# Substitutions in a minibinder against the RusA endonuclease

The target is the crossover junction endodeoxyribonuclease RusA: MSNPITFILPFPPSVNTYWRHVGKKTLISEKGRKFRANAIAAVYEQLRKRPKAITEHVSVTVKMYPPSKRRMDIDNYLKAPFDALTYAGVWSDDVQVRRAIIEWCEVVKGGRFEIEIHPLNTEGGKSA

The starting binder has 67 residues: QIYGEPGIFVFDEDDKGDLTVIKIIKLKEATLEEVKKIFKEALEKYKDKKLNFSFFANGNHYEIDLQ

The site centers on a target helix running through Arg33, Ala37, Ala41, Tyr44 and Glu45, flanked by Pro10 and the basic loop from Arg48 to Lys52. The binder lays its sheet against the helix and pairs its second strand with that loop.

All structures and binding effects here are computed, and none has been measured. Substitutions are always in the binder, and each candidate is compared with the template, meaning the best design so far.

## Gly59Pro

With Gly59Pro, the modelled interface deteriorates sharply, and no reliable pose emerges. The backbone of this loop glycine hydrogen-bonds to target Arg33. Proline restricts backbone angles and lacks an amide hydrogen, so it probably disrupts the turn.

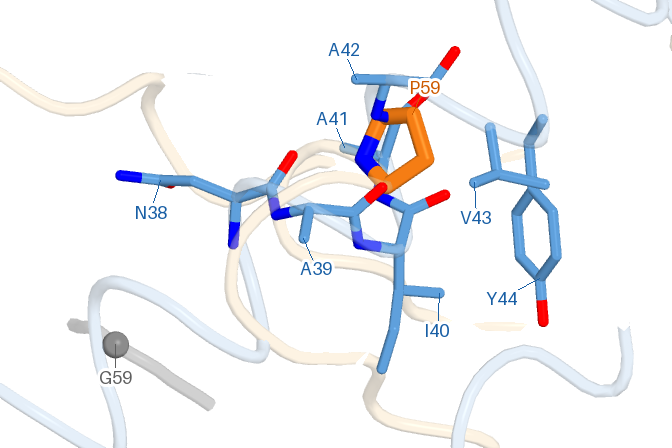
Gly59Pro overlaid on the template's pose near target Asn38 to Tyr44, with old side chains gray, new ones orange and target residues blue. Dashes in these pictures mark polar contacts in a single prediction; a bond that most other predictions lack is treated as absent in the text.

## Asn60Phe

Asn60Phe is computed to be favorable and becomes the template. In the fourth strand, asparagine only grazes target Arg33 and Ala37, whereas phenylalanine rests against Arg33. An aromatic face suits arginine's long, flat-tipped side chain, which may outweigh the lost hydrogen bond between binder Gly4 and target Asn38.

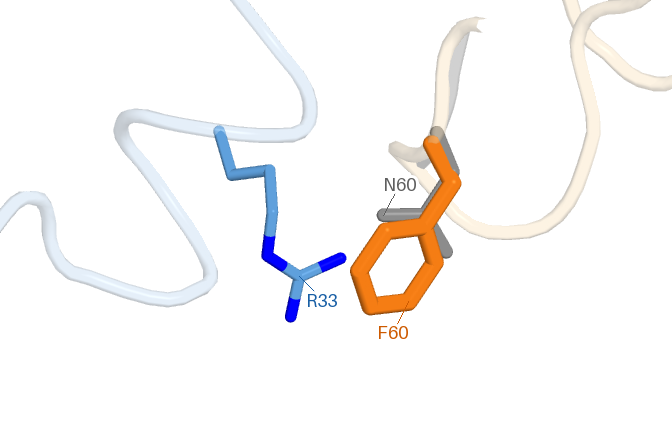
Asn60Phe beside target Arg33.

## Ile2Gln/Val21Ile/Phe60Leu

The modelled interface deteriorates with Ile2Gln/Val21Ile/Phe60Leu. Gln2 finds no lasting partner, while Ile21 keeps its backbone bond to target Arg48 and also reaches Tyr44. Leu60 gives up the packing on target Arg33 and merely brushes Ala37. Losing the ring is a plausible cause, though it is not isolated here.

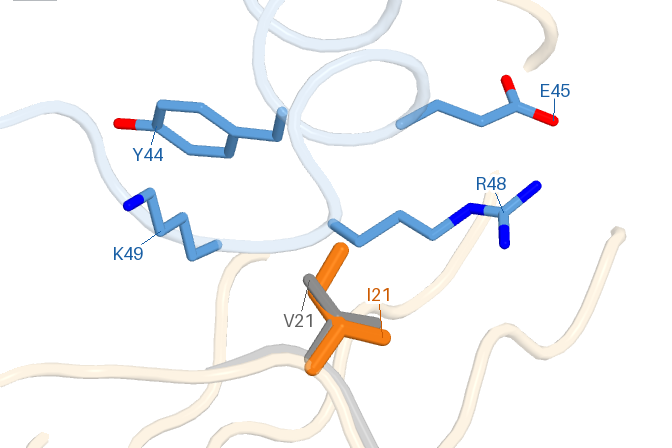
Val21Ile with target Tyr44, Glu45, Arg48 and Lys49.

## Phe56Arg

Phe56Arg is computed to be strongly unfavorable, leaving the binder's placement uncertain. From the third strand, Phe56 covers target Ala37, Ile40, Ala41 and Tyr44. Burying a charge against this largely nonpolar patch is likely to be costly.

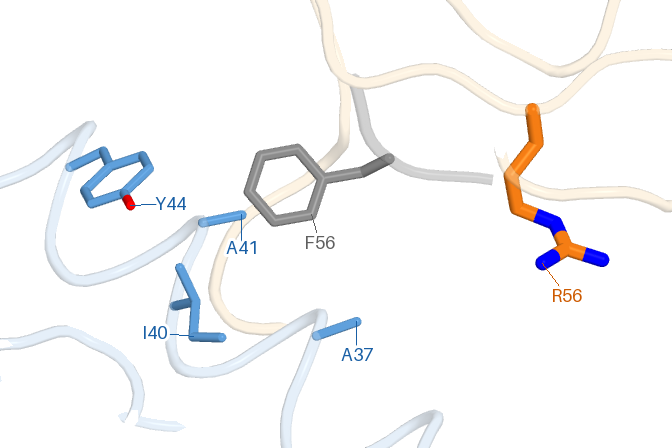
Phe56Arg overlaid on the template's pose, with target Ala37, Ile40, Ala41 and Tyr44.

## Glu5Lys

Glu5Lys leaves the modelled interface essentially unchanged and is not kept. Neither side chain at this loop position holds a steady target contact, which may explain why reversing the charge matters so little. Backbone bonds appear from binder Ile2 to target Glu45 and binder Gly4 to target Asn38, without evident benefit.

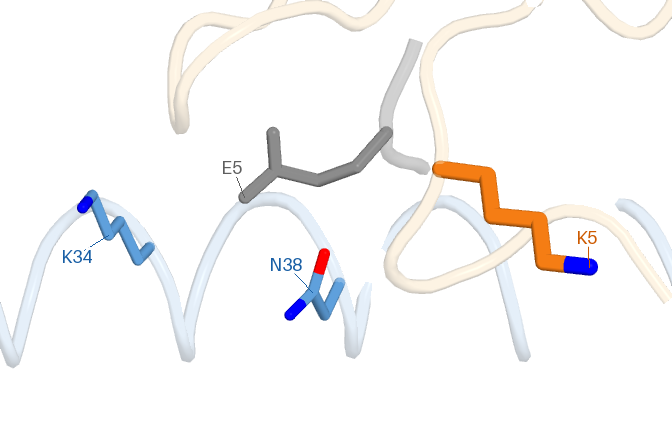
Glu5Lys with target Lys34 and Asn38.

## Phe9Glu/Leu19Phe/Val21Leu

Under Phe9Glu/Leu19Phe/Val21Leu, the modelled interface deteriorates severely and has no dependable pose. Phe9, in the first strand, normally lies on target Ala41, Tyr44 and Glu45, so glutamate could both remove packing and repel Glu45. The other substitutions alter residues that pair with target Arg50 and Arg48, and may contribute too.

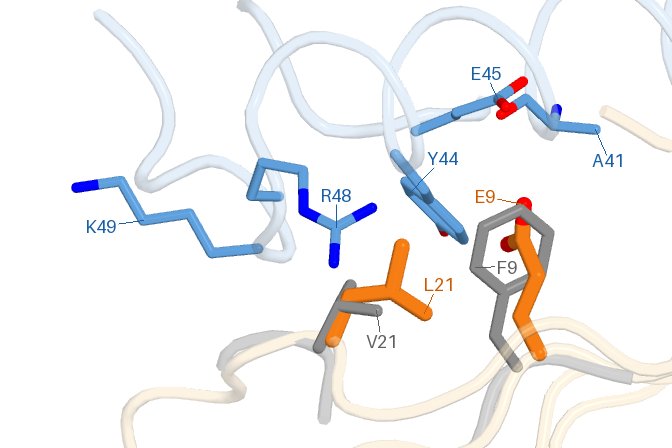
Phe9Glu and Val21Leu with target Ala41, Tyr44, Glu45, Arg48 and Lys49.

## Phe56Ile

Phe56Ile is computed to be unfavorable. Isoleucine still touches target Ala37, Ile40, Ala41 and Tyr44, so the contacts alone do not explain the decline. Taken with the arginine result, it suggests that this patch prefers a broad, flat, nonpolar side chain.

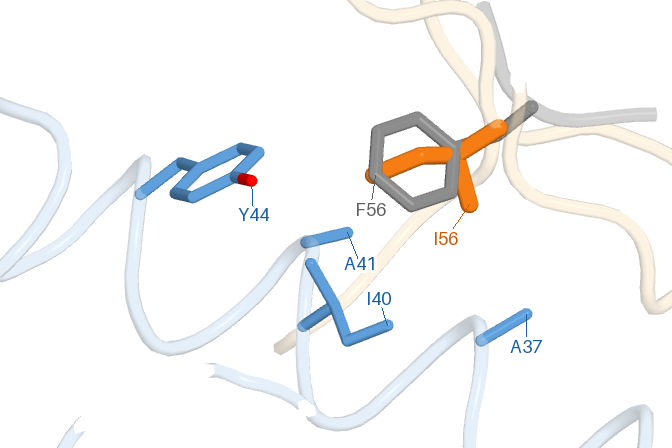
Phe56Ile against target Ala37, Ile40, Ala41 and Tyr44.

## Tyr3His

Tyr3His makes the modelled interface deteriorate markedly. In the template, this loop tyrosine sits against target Ala41, but histidine only skims Ala41, Ala42 and Glu45. A smaller, more polar ring probably covers the exposed alanine surface less well.

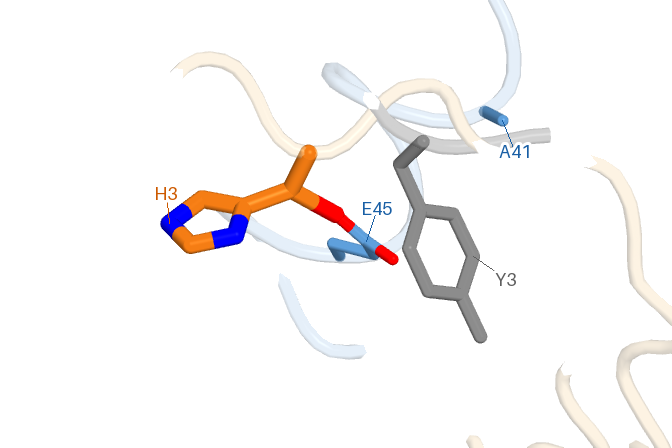
Tyr3His near target Ala41 and Glu45.

## Phe9Tyr/Phe11Tyr/Val21Ile

Phe9Tyr/Phe11Tyr/Val21Ile is computed to be highly unfavorable, with no trustworthy binding mode. Both first-strand phenylalanines normally contact target Tyr44, and Val21 lies against target Arg48. Added hydroxyls may be hard to accommodate in a snug interface, but the effect cannot be assigned to any one substitution.

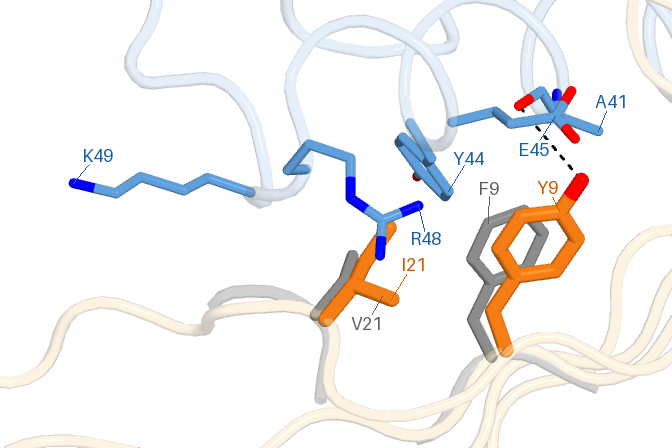
Phe9Tyr and Val21Ile with target Ala41, Tyr44, Glu45, Arg48 and Lys49.

## Glu63Pro

The modelled interface deteriorates greatly on introducing Glu63Pro. Glu63 hydrogen-bonds to target Tyr44 and forms a salt bridge with Arg50. Proline does neither, and binder Phe11 also loses contact with target Lys49. Proline may distort the fourth strand as well, so the missing charge need not be the whole story.

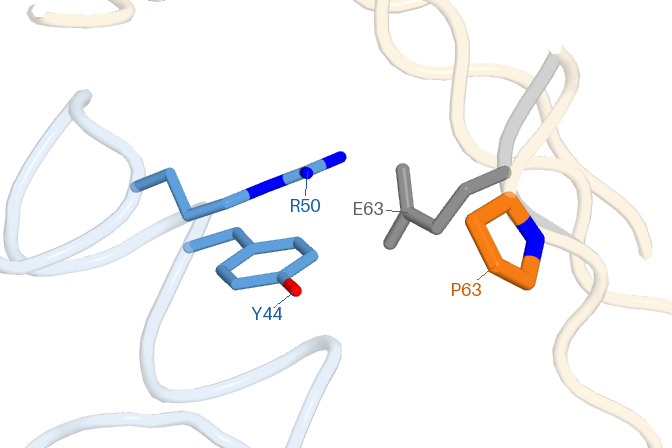
Glu63Pro with target Tyr44 and Arg50.

## Tyr3Phe/Phe11Leu/Thr20Glu

Together, Tyr3Phe/Phe11Leu/Thr20Glu are computed to be unfavorable. The ring at position 3 shifts from target Ala41 to Pro10 and Ala42, and Glu20, like threonine, only grazes target Arg48 and Lys49. Leu11 retains target Arg50 but loses Tyr44 and Lys49, making it a reasonable suspect.

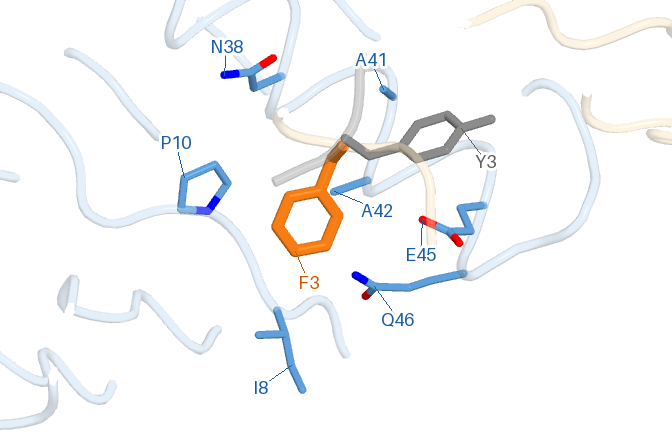
Tyr3Phe among target Ile8, Pro10, Asn38, Ala41, Ala42, Glu45 and Gln46.

## Gly4Lys/Glu5Arg/Phe9Trp

Gly4Lys/Glu5Arg/Phe9Trp causes the modelled interface to deteriorate drastically, and the pose becomes unreliable. Gly4 and Glu5 have little contact to lose, although replacing glycine may strain their loop. Tryptophan could also be too bulky for Phe9's place on the target helix. These explanations cannot be separated.

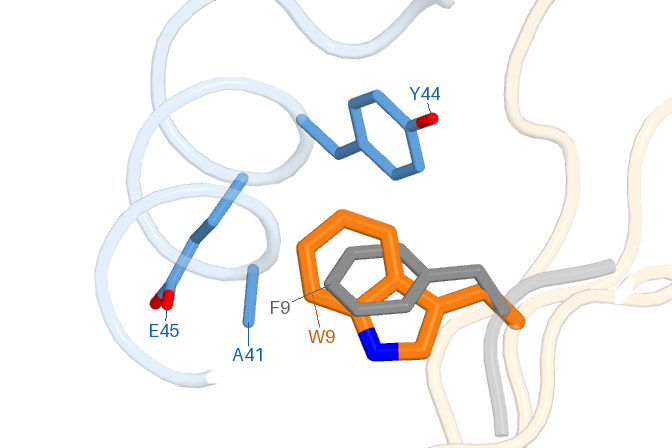
Phe9Trp with target Ala41, Tyr44 and Glu45.

## Val21Glu

Val21Glu is computed to be very unfavorable, and no convincing pose remains. Val21 both packs against target Arg48 and bonds to its backbone. An acid might seem a natural partner for arginine, but valine's strand preference and nonpolar surface appear to matter more here.

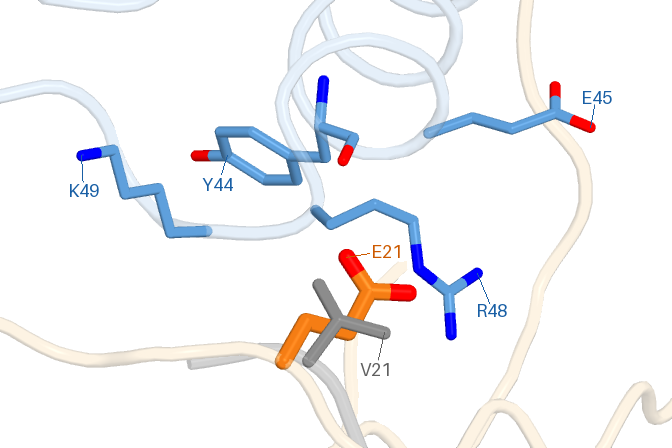
Val21Glu overlaid on the template's pose, with target Tyr44, Glu45, Arg48 and Lys49.

## Phe11Leu

With Phe11Leu alone, the modelled interface deteriorates. Phenylalanine spans target Tyr44, Lys49 and Arg50, while leucine reaches only Arg50. The ring seems needed to bridge helix and loop, and its loss could account for the earlier decline with Tyr3Phe/Phe11Leu/Thr20Glu.

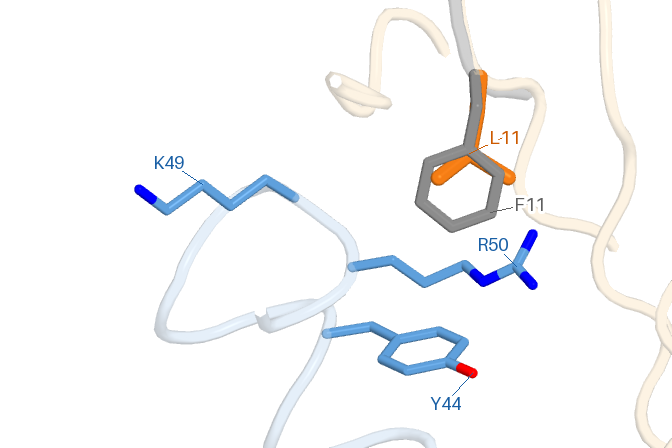
Phe11Leu with target Tyr44, Lys49 and Arg50.

## Leu19Ser

The modelled interface improves with Leu19Ser, which is carried forward. Serine preserves the second strand's backbone bond and packing with target Arg50. Binder Asn52 and Ser54 now hydrogen-bond to that arginine, and binder Gly4 regains its bond to target Asn38. The smaller side chain may let Arg50 settle among polar partners.

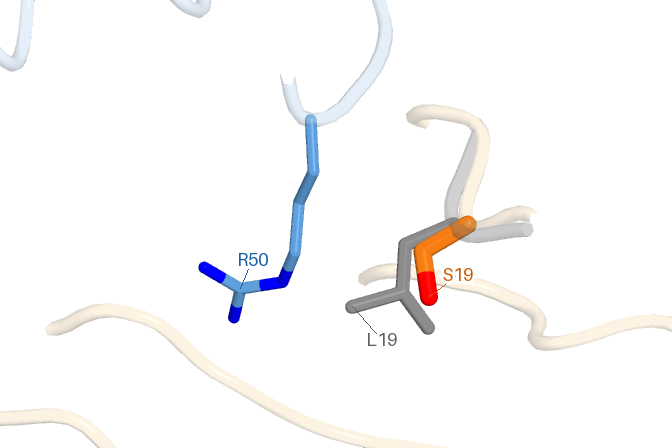
Leu19Ser beside target Arg50.

## Tyr3Phe/Gly7Arg/Phe39Ile

Tyr3Phe/Gly7Arg/Phe39Ile is computed to be favorable, giving a new template. Phe3 keeps tyrosine's contacts with target Pro10 and Ala42 and trades Asn38 for the nonpolar Ile8 and Leu9. Arg7 adds a salt bridge to target Glu45 where glycine had no steady contact. Position 39, in the binder's helix, has no stable target partner before or after.

Hydrogen bonds from binder Gly4 to target Asn38 and binder Glu63 to target Tyr44 disappear. The new packing and charge pair plausibly compensate, though their shares are unknown.

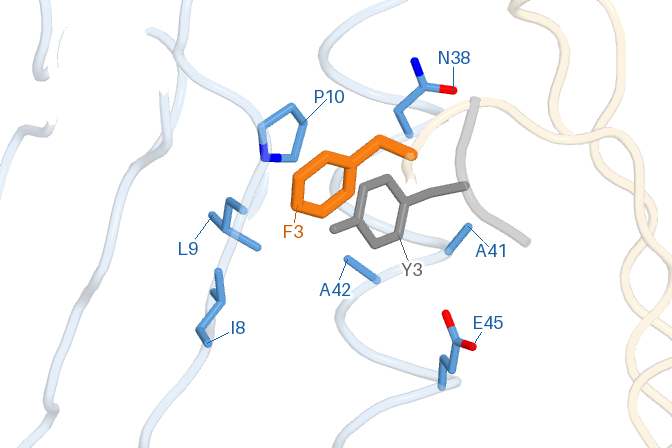
Tyr3Phe with target Ile8, Leu9, Pro10, Asn38, Ala41, Ala42 and Glu45.

## Thr20Asp/Phe60Asn/His61Asp

With Thr20Asp/Phe60Asn/His61Asp, the modelled interface deteriorates steeply. Asp20 loosens threonine's contact with target Lys49, Asn60 replaces ring packing on target Arg33 with a hydrogen bond, and Asp61 touches target Ala37 where histidine lay on Ile40. Reverting position 60 undoes an earlier gain, and both aspartates, being poor strand formers, may add to the cost.

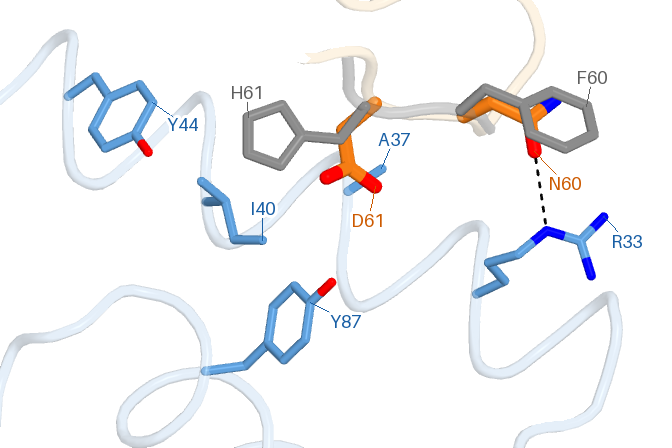
Phe60Asn and His61Asp with target Arg33, Ala37, Ile40, Tyr44 and Tyr87.

## What this target wants

The best design carries Tyr3Phe/Gly7Arg/Leu19Ser/Phe39Ile/Asn60Phe, and its confidently modelled interface is much improved over the start: QIFGEPRIFVFDEDDKGDSTVIKIIKLKEATLEEVKKIIKEALEKYKDKKLNFSFFANGFHYEIDLQ

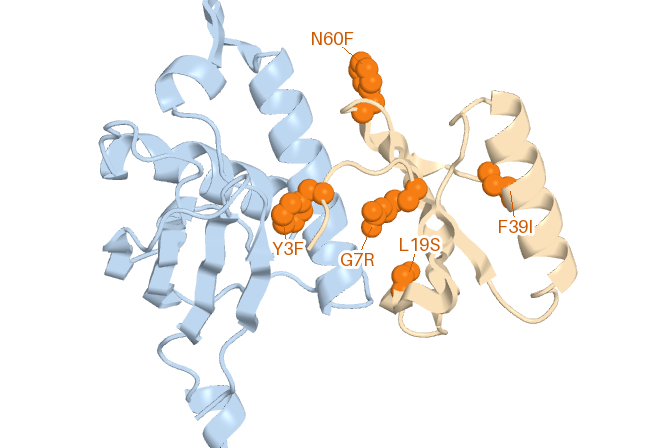
The final complex, with the target pale blue, the binder pale orange and the substituted side chains as orange spheres.

The predictions favor aromatic coverage of the target helix and its surroundings. Binder Phe9, Phe11 and Phe56 surround target Tyr44, Phe60 meets target Arg33, and Phe3 reaches the patch around target Pro10. The case for phenylalanine is most direct at 11, 56 and 60, since position 9 changes only in combinations.

Along the target's basic loop, the models favor backbone pairing through a small Ser19 and a nonpolar Val21. Polar binder residues complete the interface: Asn52, Ser54 and Glu63 engage target Arg50, Asp18 pairs with target Lys52, and Arg7 with target Glu45.

The predictions argue against proline at binder positions 59 or 63, arginine at 56, glutamate at 21, histidine at 3, and aliphatic replacements for the rings at 11 and 56.